The surface this binder covers is made mostly of loops and strands, where exposed tyrosines lie near a charged patch of arginine and glutamate. It belongs to a copper amine oxidase-like domain-containing protein from Eubacteriales.

The target's sequence: MMKRYFKVLGLSLCIGLANTCVFAQEIQLVPTVAPVEKSEDLVSIHQINMDVAITRAEFIIAIINTTDTELIPIMDTHYAMPAMKKAEQLGLIDLKAYPIDTWSEIMPNEEKVEVLSKAMQNSHIDIGKVYTALSQILVEHVEVDGRLIDLKGLKISHNQGKVMLPIRAVAEAMGFKITWDADSYTCTLNNGSITSTVQVGFDSYHYSSVKAIGMSAPFSAGAAPRLIEGTLYVPVDYFSMFADSEVTNSTVSFTKK

The starting design, a 63-residue minibinder: DEELLARIRRLLREIREDPGITPYDEEELREILELAERGKFKSAIKDLEAVAVVVRRRAARRA

Predicted complex (target, then binder):
């Protein structure tokens, strides 16, 4: 109850405060450059699926990741504090209008548009990189070899700036059989030629060939496997060991290697 | 429900006192507690048990 009502009230307050300040300045800046022309000449926000649910923290992290800022989480505060502070420094947000207890709530579309407008006006931000980054993470669908995957009501999520996918539906579509070990919190994928084991909370991924002696070097995908209500989520980049990927029209499309 | 809430409180204390905890784990705890607020106590417990294992393993790797 309170989090839902706070989200609605927080949206109204953020829009009101931001619109008041930005409205006064934007009237003075009204428009030597038509937004429509820039939209058509660059990756425009109209090509970004603004209806994808994402938290304020993860939306801001995605933008700040296009800069050379290293985000190191600080103990005893929200994990996104470094990103949110950098965003304020860049003029993208006002932390007085963005209380810390709202950072993990779903960001209203009006706030996304406001932040992107401010990013477009900041000469230290590469807006083309921002649009590219957002188009890569604001996704709702998964395809494997041209077939849309039924996620069975599960949603794609975001963690630490990464797109997180339910592992079972995607891996099974790639031809893997999945086994879960509840004692060790590990998931093993096996397709008859390759095995791979993922461990909840451990951002280190590899595979082993069943037929040849050898193991891939472990790599970080930027987020650990995460268990949410009995569903194991992994970052999209985990699947790079088994498939090439492309993101278009809010869809991650995998092609098996 | 009283027994399940007591178990949730024990798990939270165990996780928060573990030296392996990170700010990402704290955020995960907030999300899990939303399940408990919605009455999904057993789901919250399963997710908390996973976090407890993760933070303990991280602390052991540092030792």
């Amino acid at each position: 109850m309170m989090k839902r009502y706070f989200k609605v009230l927080g949206l109204s307050l953020c829009i009101g405060l931001a619109n008041t300040c930005v409205f006064a300045q934007e009237i003075q800046l009204v428009p030597t450059v038509a937004p429509v022309e820039k939209s058509e000449d660059l990756v425009s926000i109209h090509q970004i699926n603004m209806d994808v649910a994402i938290t304020r923290a993860e939306f801001i992290i995605a933008i700040i990741n296009t800069t050379d800022t290293e985000l190191i989480p600080i103990m005893d505060t929200h994990y996104a504090m470094p990103a949110m502070k950098k965003a304020e420094q860049l003029g993208l947000i006002d932390l007085k209008a963005y209380p810390i207890d709202t950072w993990s709530e779903i960001m209203p579309n009006e706030e996304k548009v406001e932040v992107l407008s401010k990013a477009m006006q900041n000469s230290h931000i590469d807006i083309g990189k921002v649009y590219t980054a957002l188009s890569q993470i604001l996704v709702e669908h998964v395809e494997v070899d041209g077939r849309l995957i039924d996620l069975k009501g599960l949603k794609i999520s975001h963690n630490q700036g990464k797109v997180m996918l339910p592992i079972r539906a995607v891996a099974e579509a790639m031809g893997f059989k999945i086994t879960w070990d509840a004692d060790s919190y590990t998931c093993t994928l096996n397709n008859g030629s390759i095995t791979s084991t993922v461990q909840v909370g451990f951002d280190s991924y590899h595979y082993s060939s069943v037929k040849a002696i050898g193991m891939s070097a472990p790599f970080s995908a930027g987020a650990a496997p995460r268990l949410i209500e009995g569903t194991l989520y992994v970052p999209v980049d985990y699947f790079s060991m088994f498939a090439d990927s492309e993101v278009t029209n809010s869809t991650v499309s995998f092609t098996k290697k | 429900d009283e027994e399940l809430l007591a178990r949730i409180r024990r798990l939270l204390r165990e996780i928060r006192e573990d030296p392996g905890i990170t700010p990402y784990d704290e955020e995960e705890l907030r999300e899990i507690l939303e399940l408990a607020e919605r009455g999904k106590f057993k789901s919250a417990i399963k997710d908390l048990e996973a976090v407890a294992v993760v933070v303990r393993r991280r602390a052991a790797r540092r030792a």

The binder's second helix lies against the target's Y79 and forms salt bridges with its R226. The third helix covers the target's Y185 and reaches the backbone of its E229. Every structure and binding effect here is computed, not measured. Each trial makes its swaps in the running best, which for now is the starting design.

Where does Y24E belong: stronger binder, weaker binder, or no change?

Prediction: A much weaker binder. The binder's Y24, on the second helix, rests against the target's P73, Y79 and Q160. With glutamate there, the binder cannot be placed reliably. A short, charged side chain probably suits this partly nonpolar spot poorly.

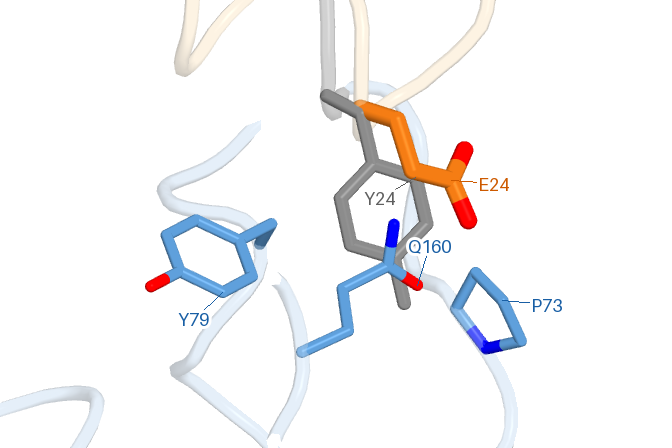
Y24E beside target P73, Y79 and Q160, with the old side chain gray, the new one orange and target residues blue. Here and below, any dashes link polar atoms that lie close in one sampled model; the text goes by what most predictions agree on, which may be fewer bonds.

Does E49K strengthen binding to the target?

Prediction: No, binding gets far weaker. The binder's E49, on the third helix, only grazes the target's Y185, yet reversing its charge leaves no dependable model of the complex. So faint a contact does not explain the loss.

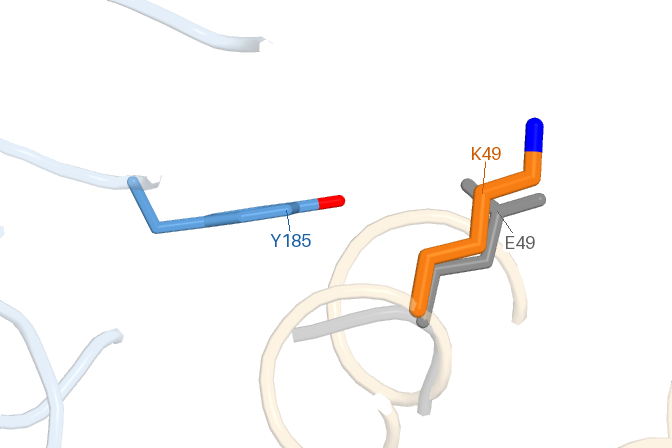
E49K beside the target's Y185.

Is E27N together with L35E harmful or helpful to the complex?

Prediction: Very harmful. The binder's E27 lies against the target's Y79 and hydrogen-bonds to its S104, while binder L35 touches target E229. The variant has no trustworthy pose. The new glutamate may repel E229, but either swap could be responsible.

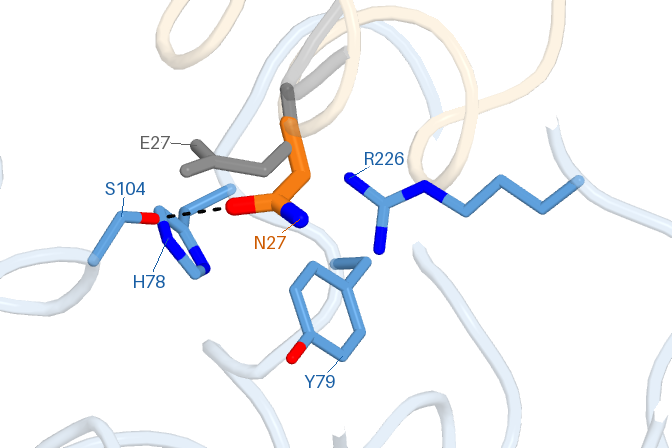
E27N among the target's H78, Y79, S104 and R226.

Do Y24E and V53A together give a stronger binder, a weaker one, or no change?

Prediction: A much weaker binder. The pair removes the ring beside the target's Y79 and shortens the valine touching its Y185, and the binder's placement becomes uncertain. Y24E alone already does similar damage, so we learn little about the alanine.

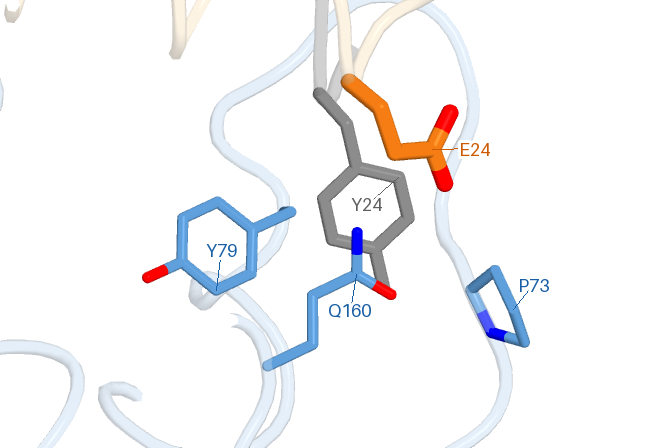
Y24E with the target's P73, Y79 and Q160.

Does V53F tighten the binder's hold?

Prediction: Yes, it strengthens binding. Valine at this third-helix position reaches only the target's Y185, whereas phenylalanine also meets its S184 and Q199. The larger ring probably covers surface that valine leaves open. Nearby, binder R57 trades a hydrogen bond to the target's S184 backbone for contact with its F202. V53F is carried forward in the running best.

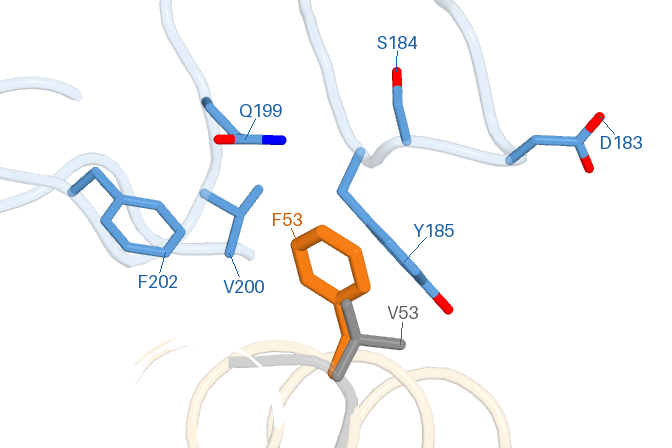
V53F near the target's S184, Y185, Q199 and F202.

Do A50S and F53K, made together, harm or help the complex?

Prediction: They harm it greatly. The binder's A50 and F53 both sit against the target's Y185, and with serine and lysine in their places no convincing pose emerges. That tyrosine seems to prefer nonpolar neighbours, though we cannot separate the swaps.

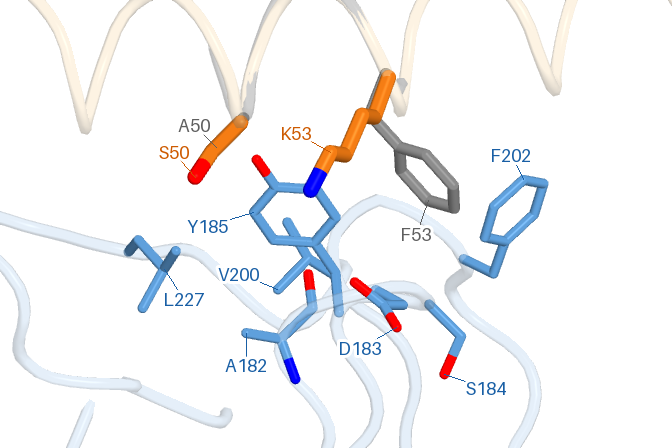
F53K and A50S, laid onto the earlier design's pose, near target S184, Y185, V200 and L227.

Which bin takes E26R: stronger binder, weaker binder, or no change?

Prediction: Stronger binder. The binder's E26, on the second helix, has no lasting contact with the target, but arginine hydrogen-bonds to the backbone of target M75. Its length and hydrogen-bond donors plausibly let it engage that loop. Elsewhere, binder E27, S43 and D47 gain contact with target H78, E229 and L227 respectively, while binder P23 slips off target P73 and binder R61 eases away from target F202. E26R joins the running best.

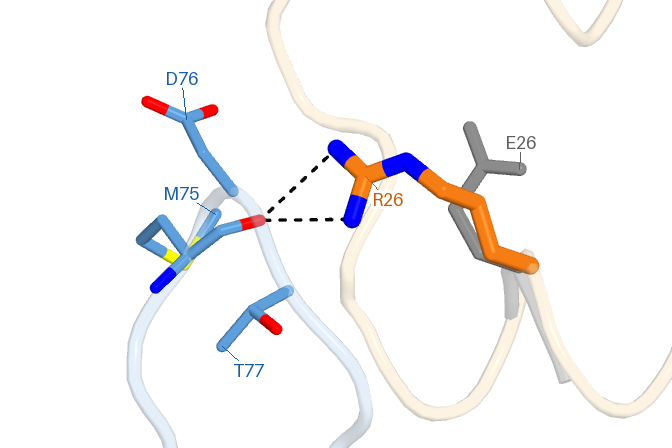
E26R beside the target's M75, D76 and T77.

Does E28W strengthen binding?

Prediction: No, binding gets weaker. The binder's E28, on the second helix, forms a salt bridge with the target's R226. Tryptophan still lies against that arginine and adds a hydrogen bond to the target's L227 backbone, but the charge pairing goes, as does binder D47's contact with target I228. The new bond apparently cannot repay those losses.

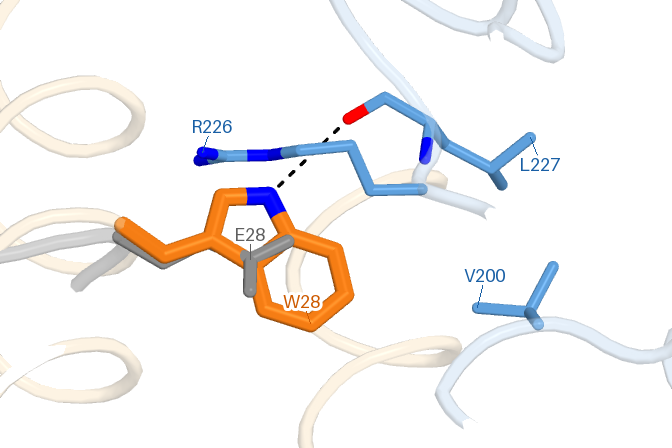
E28W with the target's V200, R226 and L227.

Is E27R with E49Q harmful or helpful?

Prediction: Neither; roughly neutral. At binder position 27, arginine keeps the target's Y79 but gives up its H78 and S104. It gains a salt bridge to target E58 and hydrogen bonds to target N159 and the H158 backbone, while approaching the like charge of target R226. Gains and costs may cancel. The binder's Q49, like the glutamate before it, only brushes target Y185.

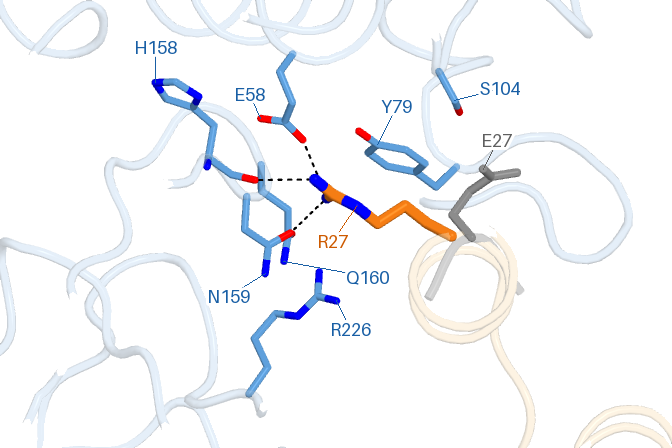
E27R among the target's E58, Y79, S104, H158, N159 and R226.

How would you sort E28F with R30L: stronger, weaker, or unchanged?

Prediction: A weaker binder. Phenylalanine rests on the target's R226 and I228 but cannot form the salt bridge. Binder position 30 exchanges a glancing contact with target S104 for one with target I15. Binder P23 regains target P73, and binder D47 loses target L227. The missing negative charge is a likely cause, as with E28W, though R30L may contribute.

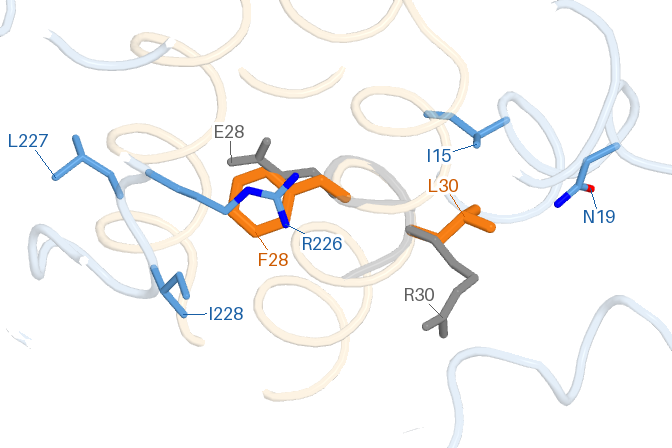
E28F and R30L, with the old binder laid onto the new pose, near target I15, R226 and I228.

Does Y24L combined with R61A strengthen binding?

Prediction: No, binding stays about the same. Leucine lets go of the target's P73 but keeps its Y79 and Q160, so a smaller nonpolar side chain seems sufficient. The binder's R61, near the end of the third helix, by now hardly reaches target F202, and alanine loses even that.

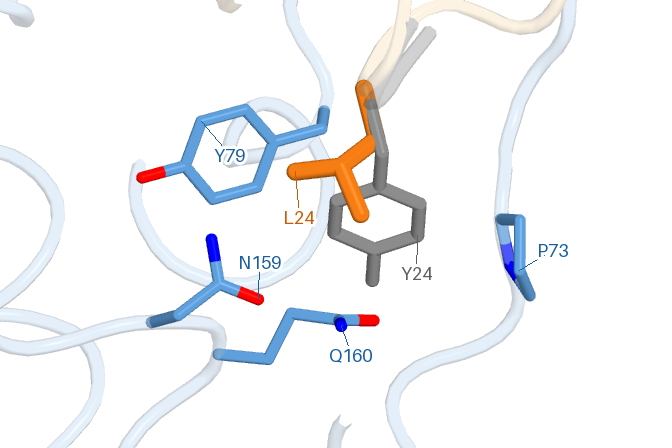
Y24L beside the target's P73, Y79, N159 and Q160.

Is E49K harmful or helpful when made in the present running best?

Prediction: Neither; roughly neutral. Lysine skims the target's Y185 just as glutamate does, although binder D47 loses contact with target I228. Recall how much this swap costs the starting design. Perhaps F53 and R26 make the interface more tolerant; in any case, a swap's predicted effect depends on the design that receives it.

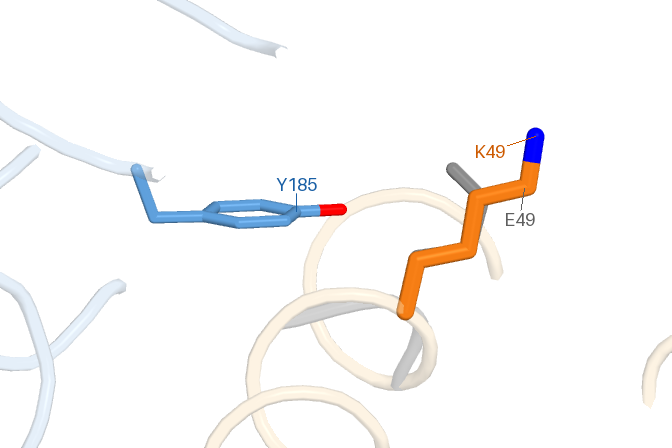
E49K next to the target's Y185.

Where does Y24L alone fall: stronger binder, weaker binder, or no change?

Prediction: No change. Again leucine holds the target's Y79 and Q160 without its P73. Set beside Y24E, this suggests that the position needs nonpolar bulk more than an aromatic ring. The running best keeps its tyrosine.

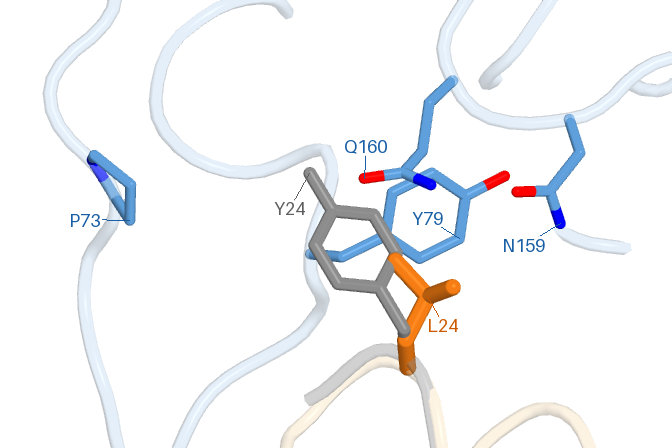
Y24L with the target's P73, Y79, N159 and Q160.

Does Y24L paired with E27K strengthen binding?

Prediction: Yes, it strengthens binding. Leucine makes the same contacts as before. Lysine stays against the target's Y79, drops glutamate's contacts with its H78 and S104, and sits near its positively charged R226. Since Y24L alone is neutral, the gain points to E27K, by itself or in concert with the leucine, although these contacts do not explain it. Both swaps enter the running best.

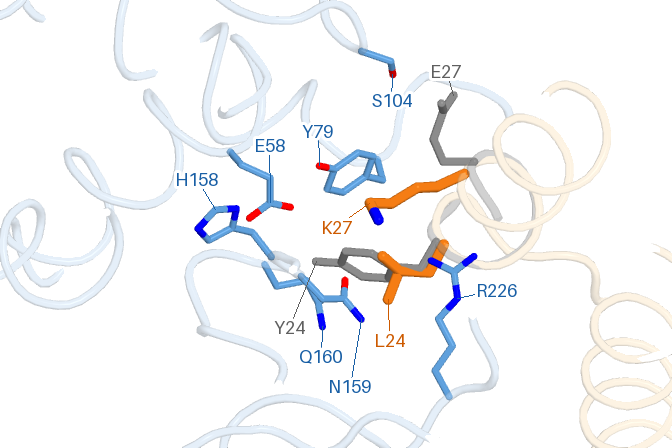
E27K and Y24L among the target's E58, Y79, S104, Q160 and R226.

Is R30P harmful or helpful to the complex?

Prediction: Very harmful. In the running best, binder R30 now hydrogen-bonds to the target's S104. Proline makes no persistent target contact and, lacking a backbone amide hydrogen, probably distorts the second helix. A new hydrogen bond from binder K27 to target N159 does not compensate.

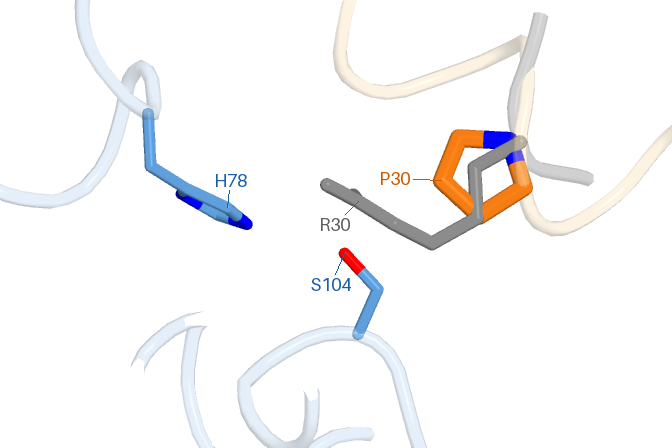
R30P near the target's H78 and S104.

Does E28K make a stronger binder, a weaker binder, or no change?

Prediction: A much weaker binder. The glutamate that pairs with the target's R226 becomes a positive charge, and the complex can no longer be modelled with confidence. Attraction has probably turned into repulsion, which would explain why lysine fares worse than the uncharged rings.

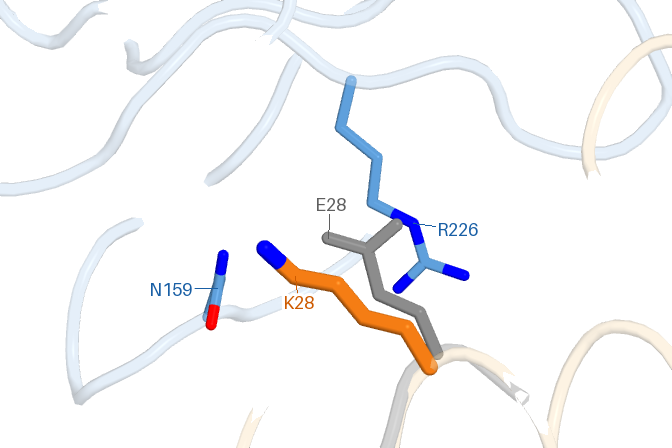
E28K, laid onto the earlier design's pose, beside target N159 and R226.

Does P23L with K40R strengthen binding?

Prediction: No, binding gets weaker. The binder's P23, early in the second helix, touches the target's M75 and Y79. Leucine keeps only Y79, and its neighbour L24 loses that tyrosine. In the binder's loop, arginine preserves K40's salt bridge to target E229. The disturbed packing makes P23L the likelier cause, but neither swap is tested alone.

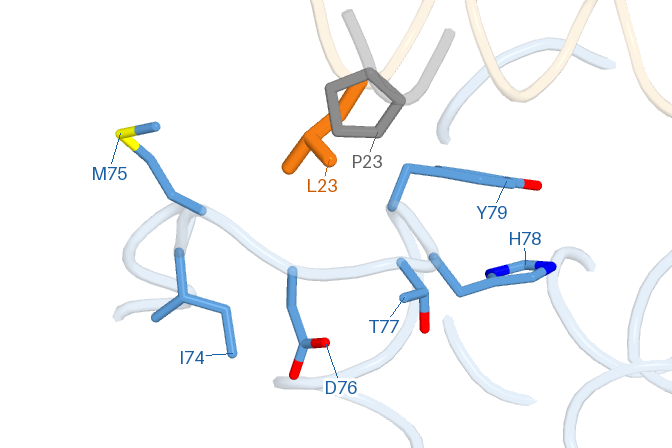
P23L beside the target's loop from I74 to Y79.

The best design overall carries Y24L, E26R, E27K and V53F, and is predicted to bind far better than the start.

Its sequence: DEELLARIRRLLREIREDPGITPLDRKELREILELAERGKFKSAIKDLEAVAFVVRRRAARRA

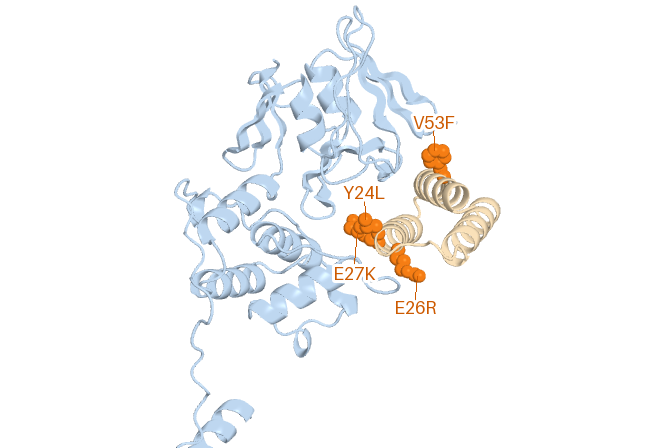
The whole final complex, with the target pale blue, the binder pale orange and side chains that differ from the start as orange spheres.

So what does this target want from a binder? Around its Y185, the predictions favor nonpolar side chains from the binder's third helix: phenylalanine at 53, with alanine retained at 50. Nearby, binder V54 covers target V200 and G201, and binder D47 hydrogen-bonds to the target's backbone at E229 and G230, though no swap tests either position.

Around the target's Y79, the predictions favor a second helix with proline retained at 23, leucine or tyrosine at 24, and lysine at 27, at least alongside the leucine. They favor arginine at 26, which in the final model forms a salt bridge with target D76, and glutamate at 28 to pair with target R226.

They disfavor a negative charge at binder position 24, an aromatic or positive side chain at 28, proline within the helix at 30, and polar replacements at 50 and 53 together.